Biochemist: Which surface of the target, a gammaproteobacterial helix-turn-helix transcriptional regulator, does this nanobody cover?

Target: MTDGQSLLVYAPTFCPRDHWQRVLPGVRLFETSQHLPPPSDGHVLWLCSDLSDWQDVSQSWSRSGSRVVVLTREPQSGEMNLALASGARAYVPALANKEVFQQVGESVNSGGLWFPEDMLGNLLKMVSHALDKGTRRRVEVDLSMLTAREKEVALHASKGSTNRQIADALGITERTVKEHMGSVFRKLGVRDRMQLMLLVTGQRGAGEGNDVYQAQ

Starting nanobody: EVQLVESGGGVVQPGGSLRLSCAASGFNFDIYDMHWVRQAPGKGPEWVSSILDLVNIELYADSVKGRFTISRDNSKNTLYLQMNSLRPEDTALYYCARTPGFNIDPDEILPGLDYSSQGTLVTVSS

Computed backbone of the complex, before any changes:
């Protein structure tokens, strides 16, 4: 991890400490949310969904600018949807190998997302179905407000690309990507790139084969 | 413990209005999608409306579109259903429901919900 301190909180009933110390060297371990330090934007919080208040913790820490990774004993689509809704940037098996934890850490520290591809794909199909049956009555988005460059950044971000990957693809700096992303968020009225990804998927239309690709 | 408590039902004449409330407790209300379901006497459950905050979408059954409005107040952990231009066929026991994330299939909304609710009765009669 090149930036951000890793904190991990788990329920006492599921405590594979040797595993997490191996895959996250230097991680600070906590067995209750009450012992966590105040959240900061320098933290990556690895949050076990076995913790009874994990949804509130995920929401609180995400709103405070921390990067939240939800760790699960067994991935389930409903639990993933709650992780997304609470602002988590990743949803990962708790016993995943070191390479997965490293990739997740790099992705979330670079502004990316990490969710199981099949489950995210199913969510996006359900979004498309809802748009066929309903209307977007609570948010009206004027995409003409985006510059051409902002549209390019938003498109790549909606496919799950990290800021570094976007910078490489567009031949610009990662700092410039972050600036465009901030402008996209303000102009579209979304609070984070998860909401951006869901919004862009809805704009592409229901049932089309060009639906937005999931992050890995 | 998850609890959903409906209120606001009653007897109203055709063309009248009612506002239903659903008070939620025992879970993080802000991140759940919320639904209204009704069951008319002698009939099976019928999905009425959903509010899907994750994607900022409101959905309505064709039978209530344009007459009913779903809304929520996350600061009060409360879901609402404003029912206007009521008809005798709207007579039913109304329930609120939650789903973990984005699910609008009535068969999955109804049987898979982990809520405790008695509903609130709406009777539309002249």
């Amino acid at each position: 991890m090149t930036d951000g301190q890793s904190l991990l909180v788990y329920a006492p009933t599921f405590c594979p400490r040797d595993h997490w110390q191996r895959v996250l060297p230097g991680v600070r371990l906590f067995e209750t949310s009450q012992h966590l330090p105040p959240p900061s934007d320098g933290h990556v919080l690895w949050l076990c969904s076995d913790l009874s208040d994990w949804q509130d913790v995920s929401q609180s820490w995400s709103r405070s600018g921390s990067r939240v990774v939800v760790l699960t004993r067994e991935p389930q689509s409903g639990e993933m949807n709650l992780a997304l809704a609470s602002g988590a940037r990743a949803y990962v098996p708790a016993l995943a190998n070191k390479e997965v934890f490293q990739q997740v850490g790099e992705s979330v520290n670079s502004g990316g997302l990490w969710f199981p591809e099949d489950m995210l794909g199913n969510l996006l199909k359900m979004v498309s179905h809802a748009l066929d049956k309903g209307t977007r009555r609570r948010v009206e988005v004027d995409l003409s407000m985006l510059t051409a460059r902002e549209k390019e950044v938003a498109l790549h971000a909606s496919k799950g690309s990290t800021n570094r990957q976007i910078a490489d693809a567009l031949g610009i700096t990662e700092r410039t990507v972050k600036e465009h992303m901030g402008s996209v968020f303000r102009k579209l009225g979304v609070r984070d790139r998860m909401q951006l990804m869901l919004l862009v998927t809805g704009q592409r239309g229901a049932g089309e084969g060009n639906d937005v690709y999931q992050a890995q | 413990e998850v609890q959903l408590v409906e209120s606001g039902g009653g007897v109203v004449q055709p063309g009248g209005s009612l506002r239903l409330s659903c008070a939620a407790s025992g879970f993080n209300f802000d991140i759940y999608d919320m639904h209204w379901v009704r069951q008319a006497p002698g009939k099976g459950p019928e999905w009425v409306s959903s509010i899907l905050d994750l994607v900022n979408i409101e959905l309505y059954a064709d039978s209530v579109k344009g007459r009913f409005t779903i809304s929520r107040d996350n600061s009060k952990n409360t879901l609402y259903l404003q029912m206007n231009s009521l008809r005798p066929e709207d007579t039913a026991l109304y329930y609120c429901a939650r789903t973990p994330g984005f699910n609008i299939d009535p068969d999955e909304i109804l049987p898979g919900l982990d809520y405790s609710s008695q509903g609130t009765l709406v009777t539309v009669s002249s």

Structural biologist: A mostly helical one. The target offers hydrophobic patches around Leu82, Val127 and Leu198, a polar stretch at Asp56, Gln59 and Arg63, and an arginine-rich loop around Arg137. Numbering runs sequentially along each chain, without an antibody scheme. All structures and outcomes here are computed, and none is measured.

Biochemist: The best design so far serves as the template. What do Y32P, D53G and N103D do to it?

Structural biologist: Binder Tyr32 rests on target Leu82, while Asp53 and Asn103 graze target Arg138 and Met126, respectively. The mutations are expected to hurt badly, and no reliable binding position emerges. Proline and glycine may disturb the loops' shapes, but the three effects cannot be separated.

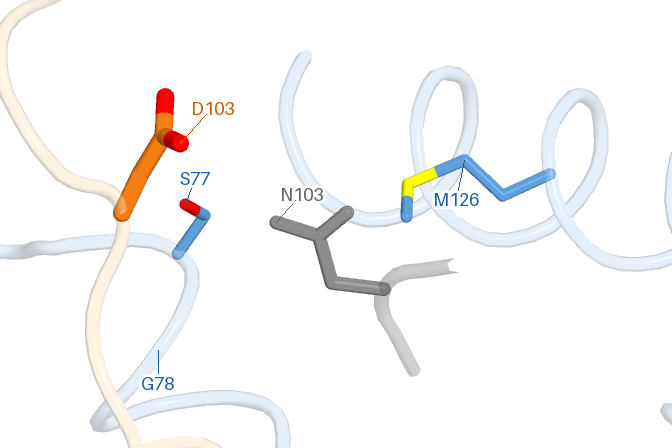
N103D overlaid on the template's pose, with the old side chain gray, the new one orange, and target Ser77, Gly78 and Met126 blue. Each close-up shows one of several predicted models, with close polar atoms joined by dashes; some don't hold up in repeat predictions, and the text doesn't count them.

Biochemist: What about I57V with I104T?

Structural biologist: Binder Ile57 lies against target Leu131, and Ile104 against target His129 and Ala130. The predicted effect is strongly negative, leaving the complex uncertain. Both replacements are smaller, and threonine is more polar, so lost hydrophobic contact may contribute.

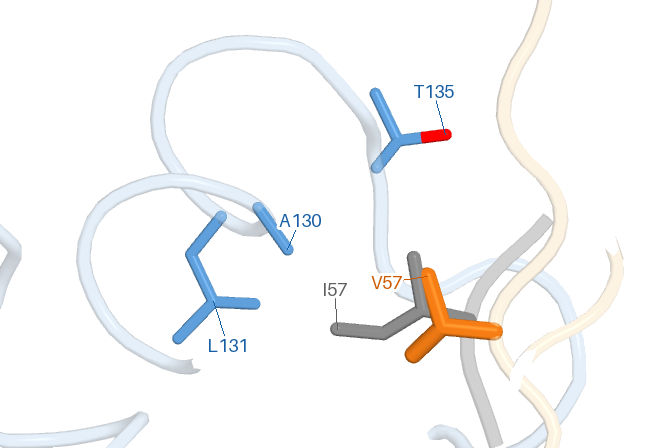
I57V overlaid on the template's pose, with target Ala130, Leu131 and Thr135.

Biochemist: And L54F with P100S?

Structural biologist: Binder Leu54 meets target Leu198, and Pro100 sits on target Gly78 and Leu82. This variant is far inferior by the score and cannot be placed with confidence. Phenylalanine may be too bulky, or serine too polar for its patch.

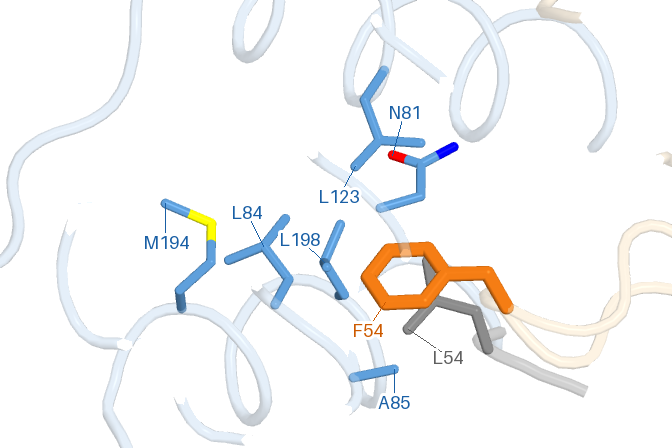
L54F among target Asn81, Leu84, Ala85, Leu123 and Leu198.

Biochemist: How does the trial of N56W and L59H go?

Structural biologist: Binder Asn56 skims the target from Arg136 to Val139, and Leu59 leans on target Lys133 and Gly134. The pair is expected to hurt greatly. There are no dependable new contacts to inspect, though tryptophan could be hard to fit beside that charged loop.

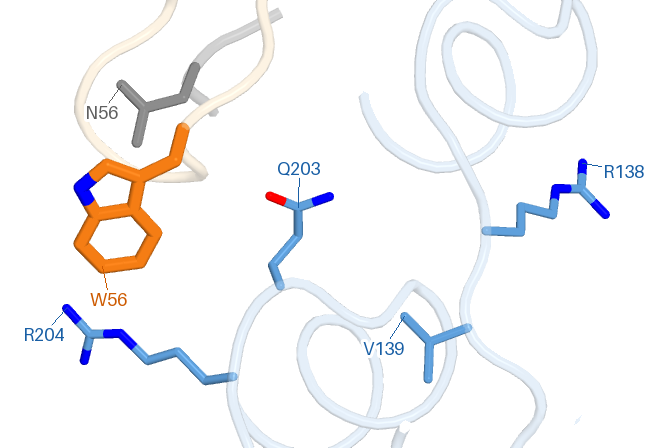
N56W with target Arg138, Val139, Gln203 and Arg204.

Biochemist: What comes of N56D, P100A and N103S?

Structural biologist: Binder Asn56 brushes that same loop, Pro100 covers target Gly78 and Leu82, and Asn103 just reaches target Met126. The predicted effect is positive, and this becomes the template. Asp56 of the binder packs against target Arg137 and forms a salt bridge with it, while Ala100 and Ser103 keep their predecessors' contacts. Elsewhere, binder Asp53 gains a salt bridge to target Arg191, and Leu54 reaches target Leu123. Better charge pairing is a plausible reason, though no mutation is isolated.

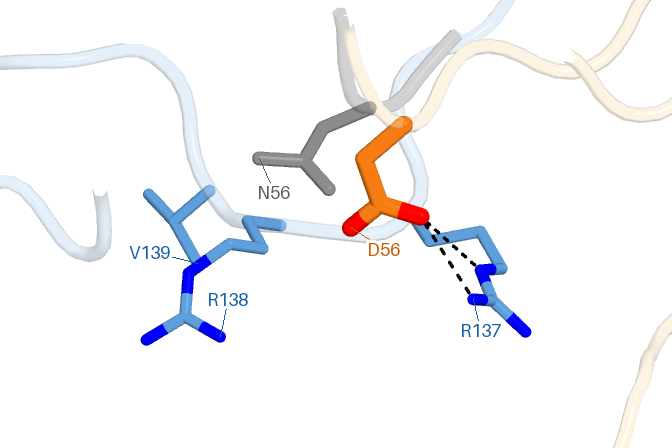
N56D beside target Arg137, Arg138 and Val139.

Biochemist: On that template, what about N28Y, Y32F and L54T?

Structural biologist: Binder Asn28 hydrogen-bonds to target Asp56 and Gln59. Tyr32 bonds to target Gln55 and rests on Leu82. Leu54 contacts target Leu123 and Leu198, its backbone bonding to Gln195. By the score the variant is much inferior, with no trustworthy placement. Phenylalanine lacks tyrosine's hydroxyl, threonine offers less hydrophobic surface, and tyrosine outgrows asparagine; any of these might matter.

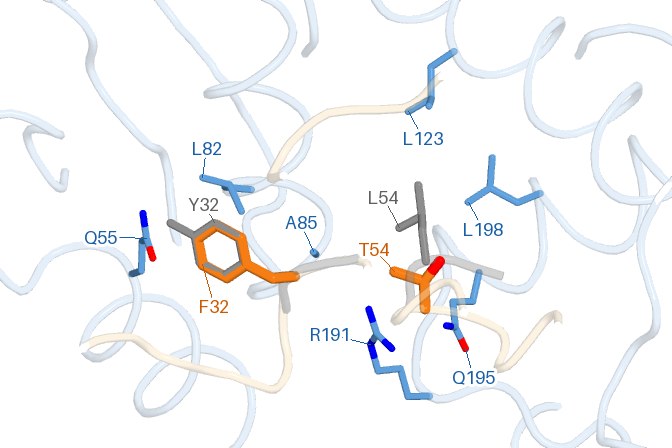
L54T and Y32F overlaid on the template's pose, with target Gln55, Leu82, Leu123, Gln195 and Leu198.

Biochemist: And N28H, D30Y and I57M?

Structural biologist: Alongside binder Asn28's hydrogen bonds, Asp30 bonds to target Gln59 and forms a salt bridge with Arg63. Ile57 lies on target Ala130, Leu131 and Gly134. The predicted effect is sharply negative, and the arrangement is unresolved. Tyrosine cannot replace aspartate's charge, which may be part of the cost.

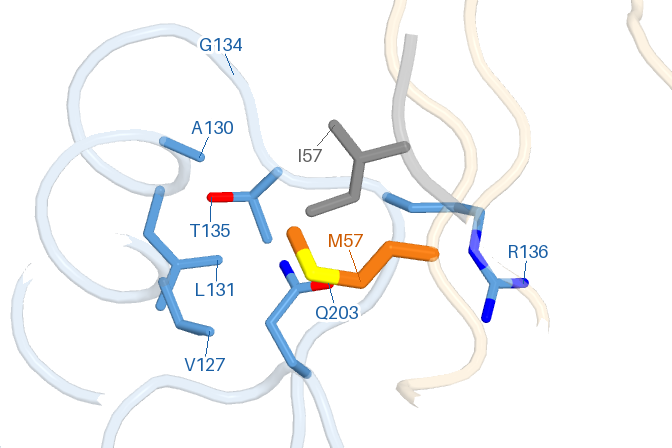
I57M with target Val127, Ala130, Leu131 and Gly134.

Biochemist: What happens with D30N, S103P and I104R?

Structural biologist: Binder Asp30 pairs with target Arg63, Ser103 grazes target Met126, and Ile104 rests on target His129, Ala130 and Lys133. Together the mutations are expected to hurt severely, and no convincing complex appears. Possible causes include the lost negative charge, proline's backbone constraint, and an arginine near the target's lysine.

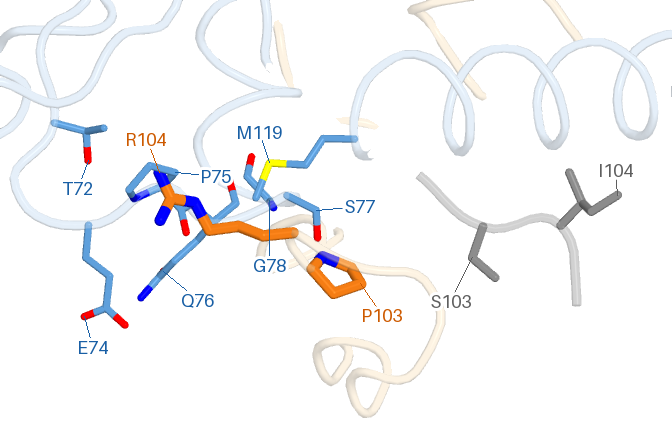
I104R and S103P overlaid on the template's pose, with target Glu74, Gln76, Ser77 and Met119.

Biochemist: How about E58K, L59F and F102N?

Structural biologist: Binder Glu58 lies against target Arg137 and shares a backbone hydrogen bond with Thr135. Leu59 touches target Lys133, and Phe102 spans target Leu123, Met126, Val127 and Ala130. The result is far inferior by the score, its position uncertain. Lysine may be repelled by the arginine-rich loop, and asparagine may suit the hydrophobic helix poorly.

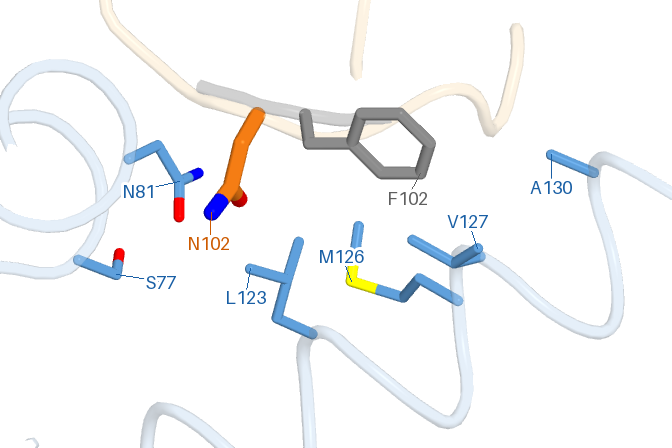
F102N overlaid on the template's pose, with target Leu123, Met126, Val127 and Ala130.

Biochemist: And N28T with I104T?

Structural biologist: Binder Asn28 bonds to target Asp56 and Gln59, while Ile104 covers target His129, Ala130 and Lys133. The predicted effect is heavily negative, with no reliable contacts to read. I104T recurs here, suggesting that isoleucine's packing matters, although each time it has a companion mutation.

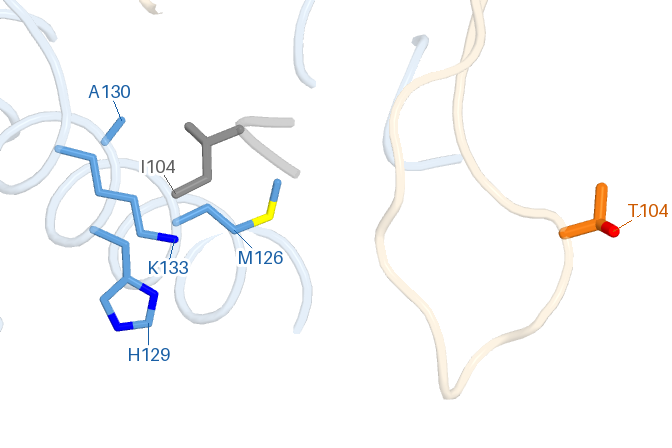
I104T overlaid on the template's pose, with target Met126, His129, Ala130 and Lys133.

Biochemist: What about N28T with I57V?

Structural biologist: Binder Asn28 has those same bonds, and Ile57 sits on target Ala130, Leu131 and Gly134. This pair is also expected to hurt greatly, and the nanobody finds no clear position. The contacts do not explain so large a loss from such modest changes.

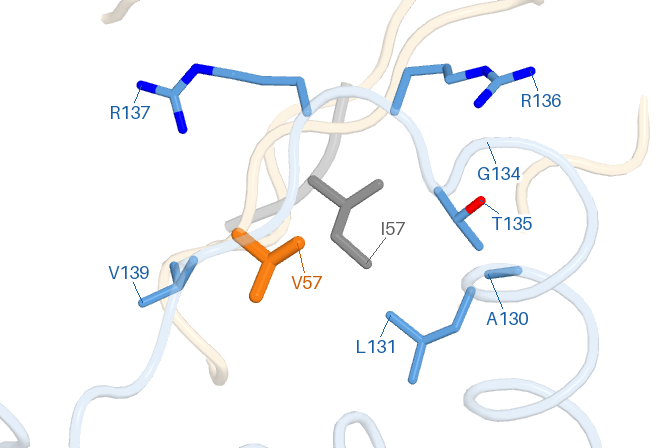
I57V with target Ala130, Leu131, Gly134 and Thr135.

Biochemist: How does the trial of N28Y, D30Y and I51D go?

Structural biologist: Binder Asn28 and Asp30 between them engage target Asp56, Gln59 and Arg63, and binder Ile51 leans on target Arg137. The predicted effect is strongly negative, with no dependable placement. Two tyrosines may disrupt the polar contacts, and aspartate at a normally inward-facing position may unsettle the nanobody's fold.

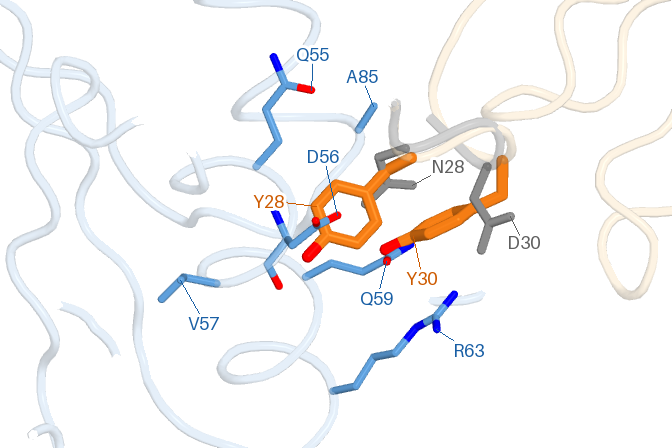
N28Y and D30Y overlaid on the template's pose, with target Asp56, Gln59 and Arg63.

Biochemist: And N28T with D53Q?

Structural biologist: Binder Asn28 bonds to target Asp56 and Gln59, and binder Asp53 forms a salt bridge with target Arg191. The variant is superior by the score and becomes the template. Thr28 hydrogen-bonds to both the side chain and backbone of target Asp56, while Gln53 only brushes target Ala85, Arg191 and Gln195. Target Arg137 loses its packing with binder Ile51 and its salt bridge with binder Asp56. Threonine's bonds may contribute, but N28T also appears in two poor variants, so the gain may depend on Gln53 or on the combination.

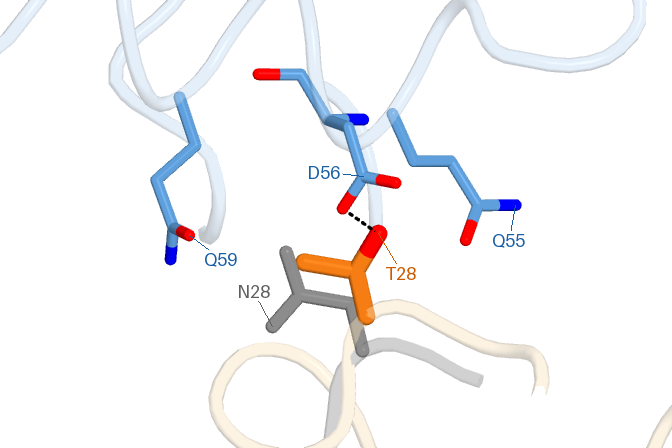
N28T with target Gln55, Asp56 and Gln59.

Biochemist: How do I57V and F102P fare on that template?

Structural biologist: Binder Ile57 contacts target Ala130 and Leu131, and Phe102 covers target Leu123, Met126 and Val127. The predicted effect is about neutral, so the template stays. Binder Val57 touches target Ala130, Leu131 and Gly134, Pro102 keeps only target Leu123, and binder Asp56 gains packing on target Arg137 and Arg138. Those gains may offset the lost aromatic contacts. The response to I57V seems to depend on the surrounding sequence.

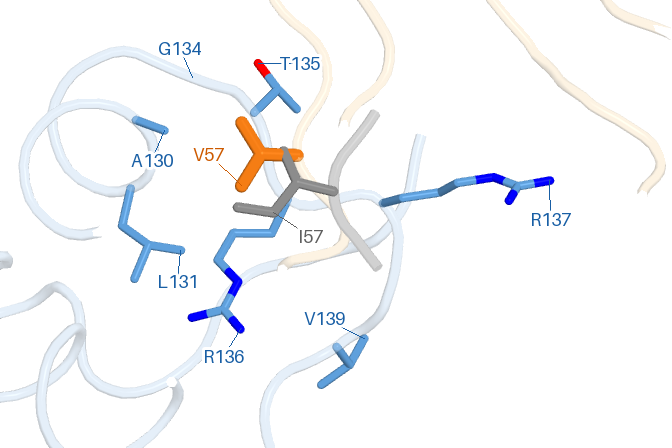
I57V with target Ala130, Leu131, Gly134 and Arg137.

Biochemist: What about L54R with A100F?

Structural biologist: Binder Leu54 nestles among target Asn81, Leu84, Ala85, Leu123 and Leu198, and binder Ala100 sits on target Gly78 and Leu82. The mutations are expected to hurt badly, leaving no credible complex. Arginine would bring charge into a largely hydrophobic pocket, and phenylalanine may crowd the target helix.

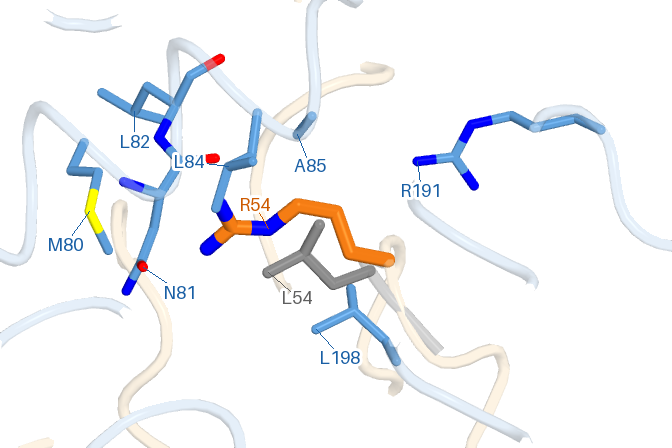
L54R overlaid on the template's pose, with target Asn81, Leu84, Ala85 and Leu198.

Biochemist: Which design is best overall?

Structural biologist: The one carrying N28T, D53Q, N56D, P100A and N103S. It is far superior to the start by the score, and its predicted interface is moderately confident.

Final nanobody: EVQLVESGGGVVQPGGSLRLSCAASGFTFDIYDMHWVRQAPGKGPEWVSSILQLVDIELYADSVKGRFTISRDNSKNTLYLQMNSLRPEDTALYYCARTAGFSIDPDEILPGLDYSSQGTLVTVSS

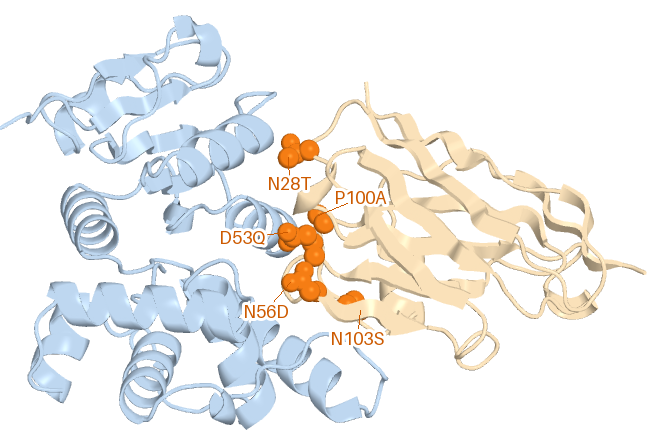
The final complex, with the target pale blue, the binder pale orange, and side chains that differ from the start as orange spheres.

Biochemist: What does this target want from a binder?

Structural biologist: The predictions favor a hydrophobic center with polar edges. Binder Ile31, Tyr32 and a small residue at 100 cover target Leu82. Leu54 and Val55 meet target Leu198, while Ile57, Phe102 and Ile104 line the helix bearing target Val127 and Ala130, with some latitude at 57 and 102. At the edges, the predictions favor a small hydrogen-bonding residue at 28, best seen as threonine together with Gln53. Binder Asp30 and Glu58 supply negative charges for target Arg63 and Arg138, and binder Asp56 bonds to target Gln195. Since the mutations come in groups, the cautions are tentative: avoid bulky rings at 28, 30, 56 and 100, replacing Leu54, polar residues at 104, and positive charge facing the arginine-rich loop.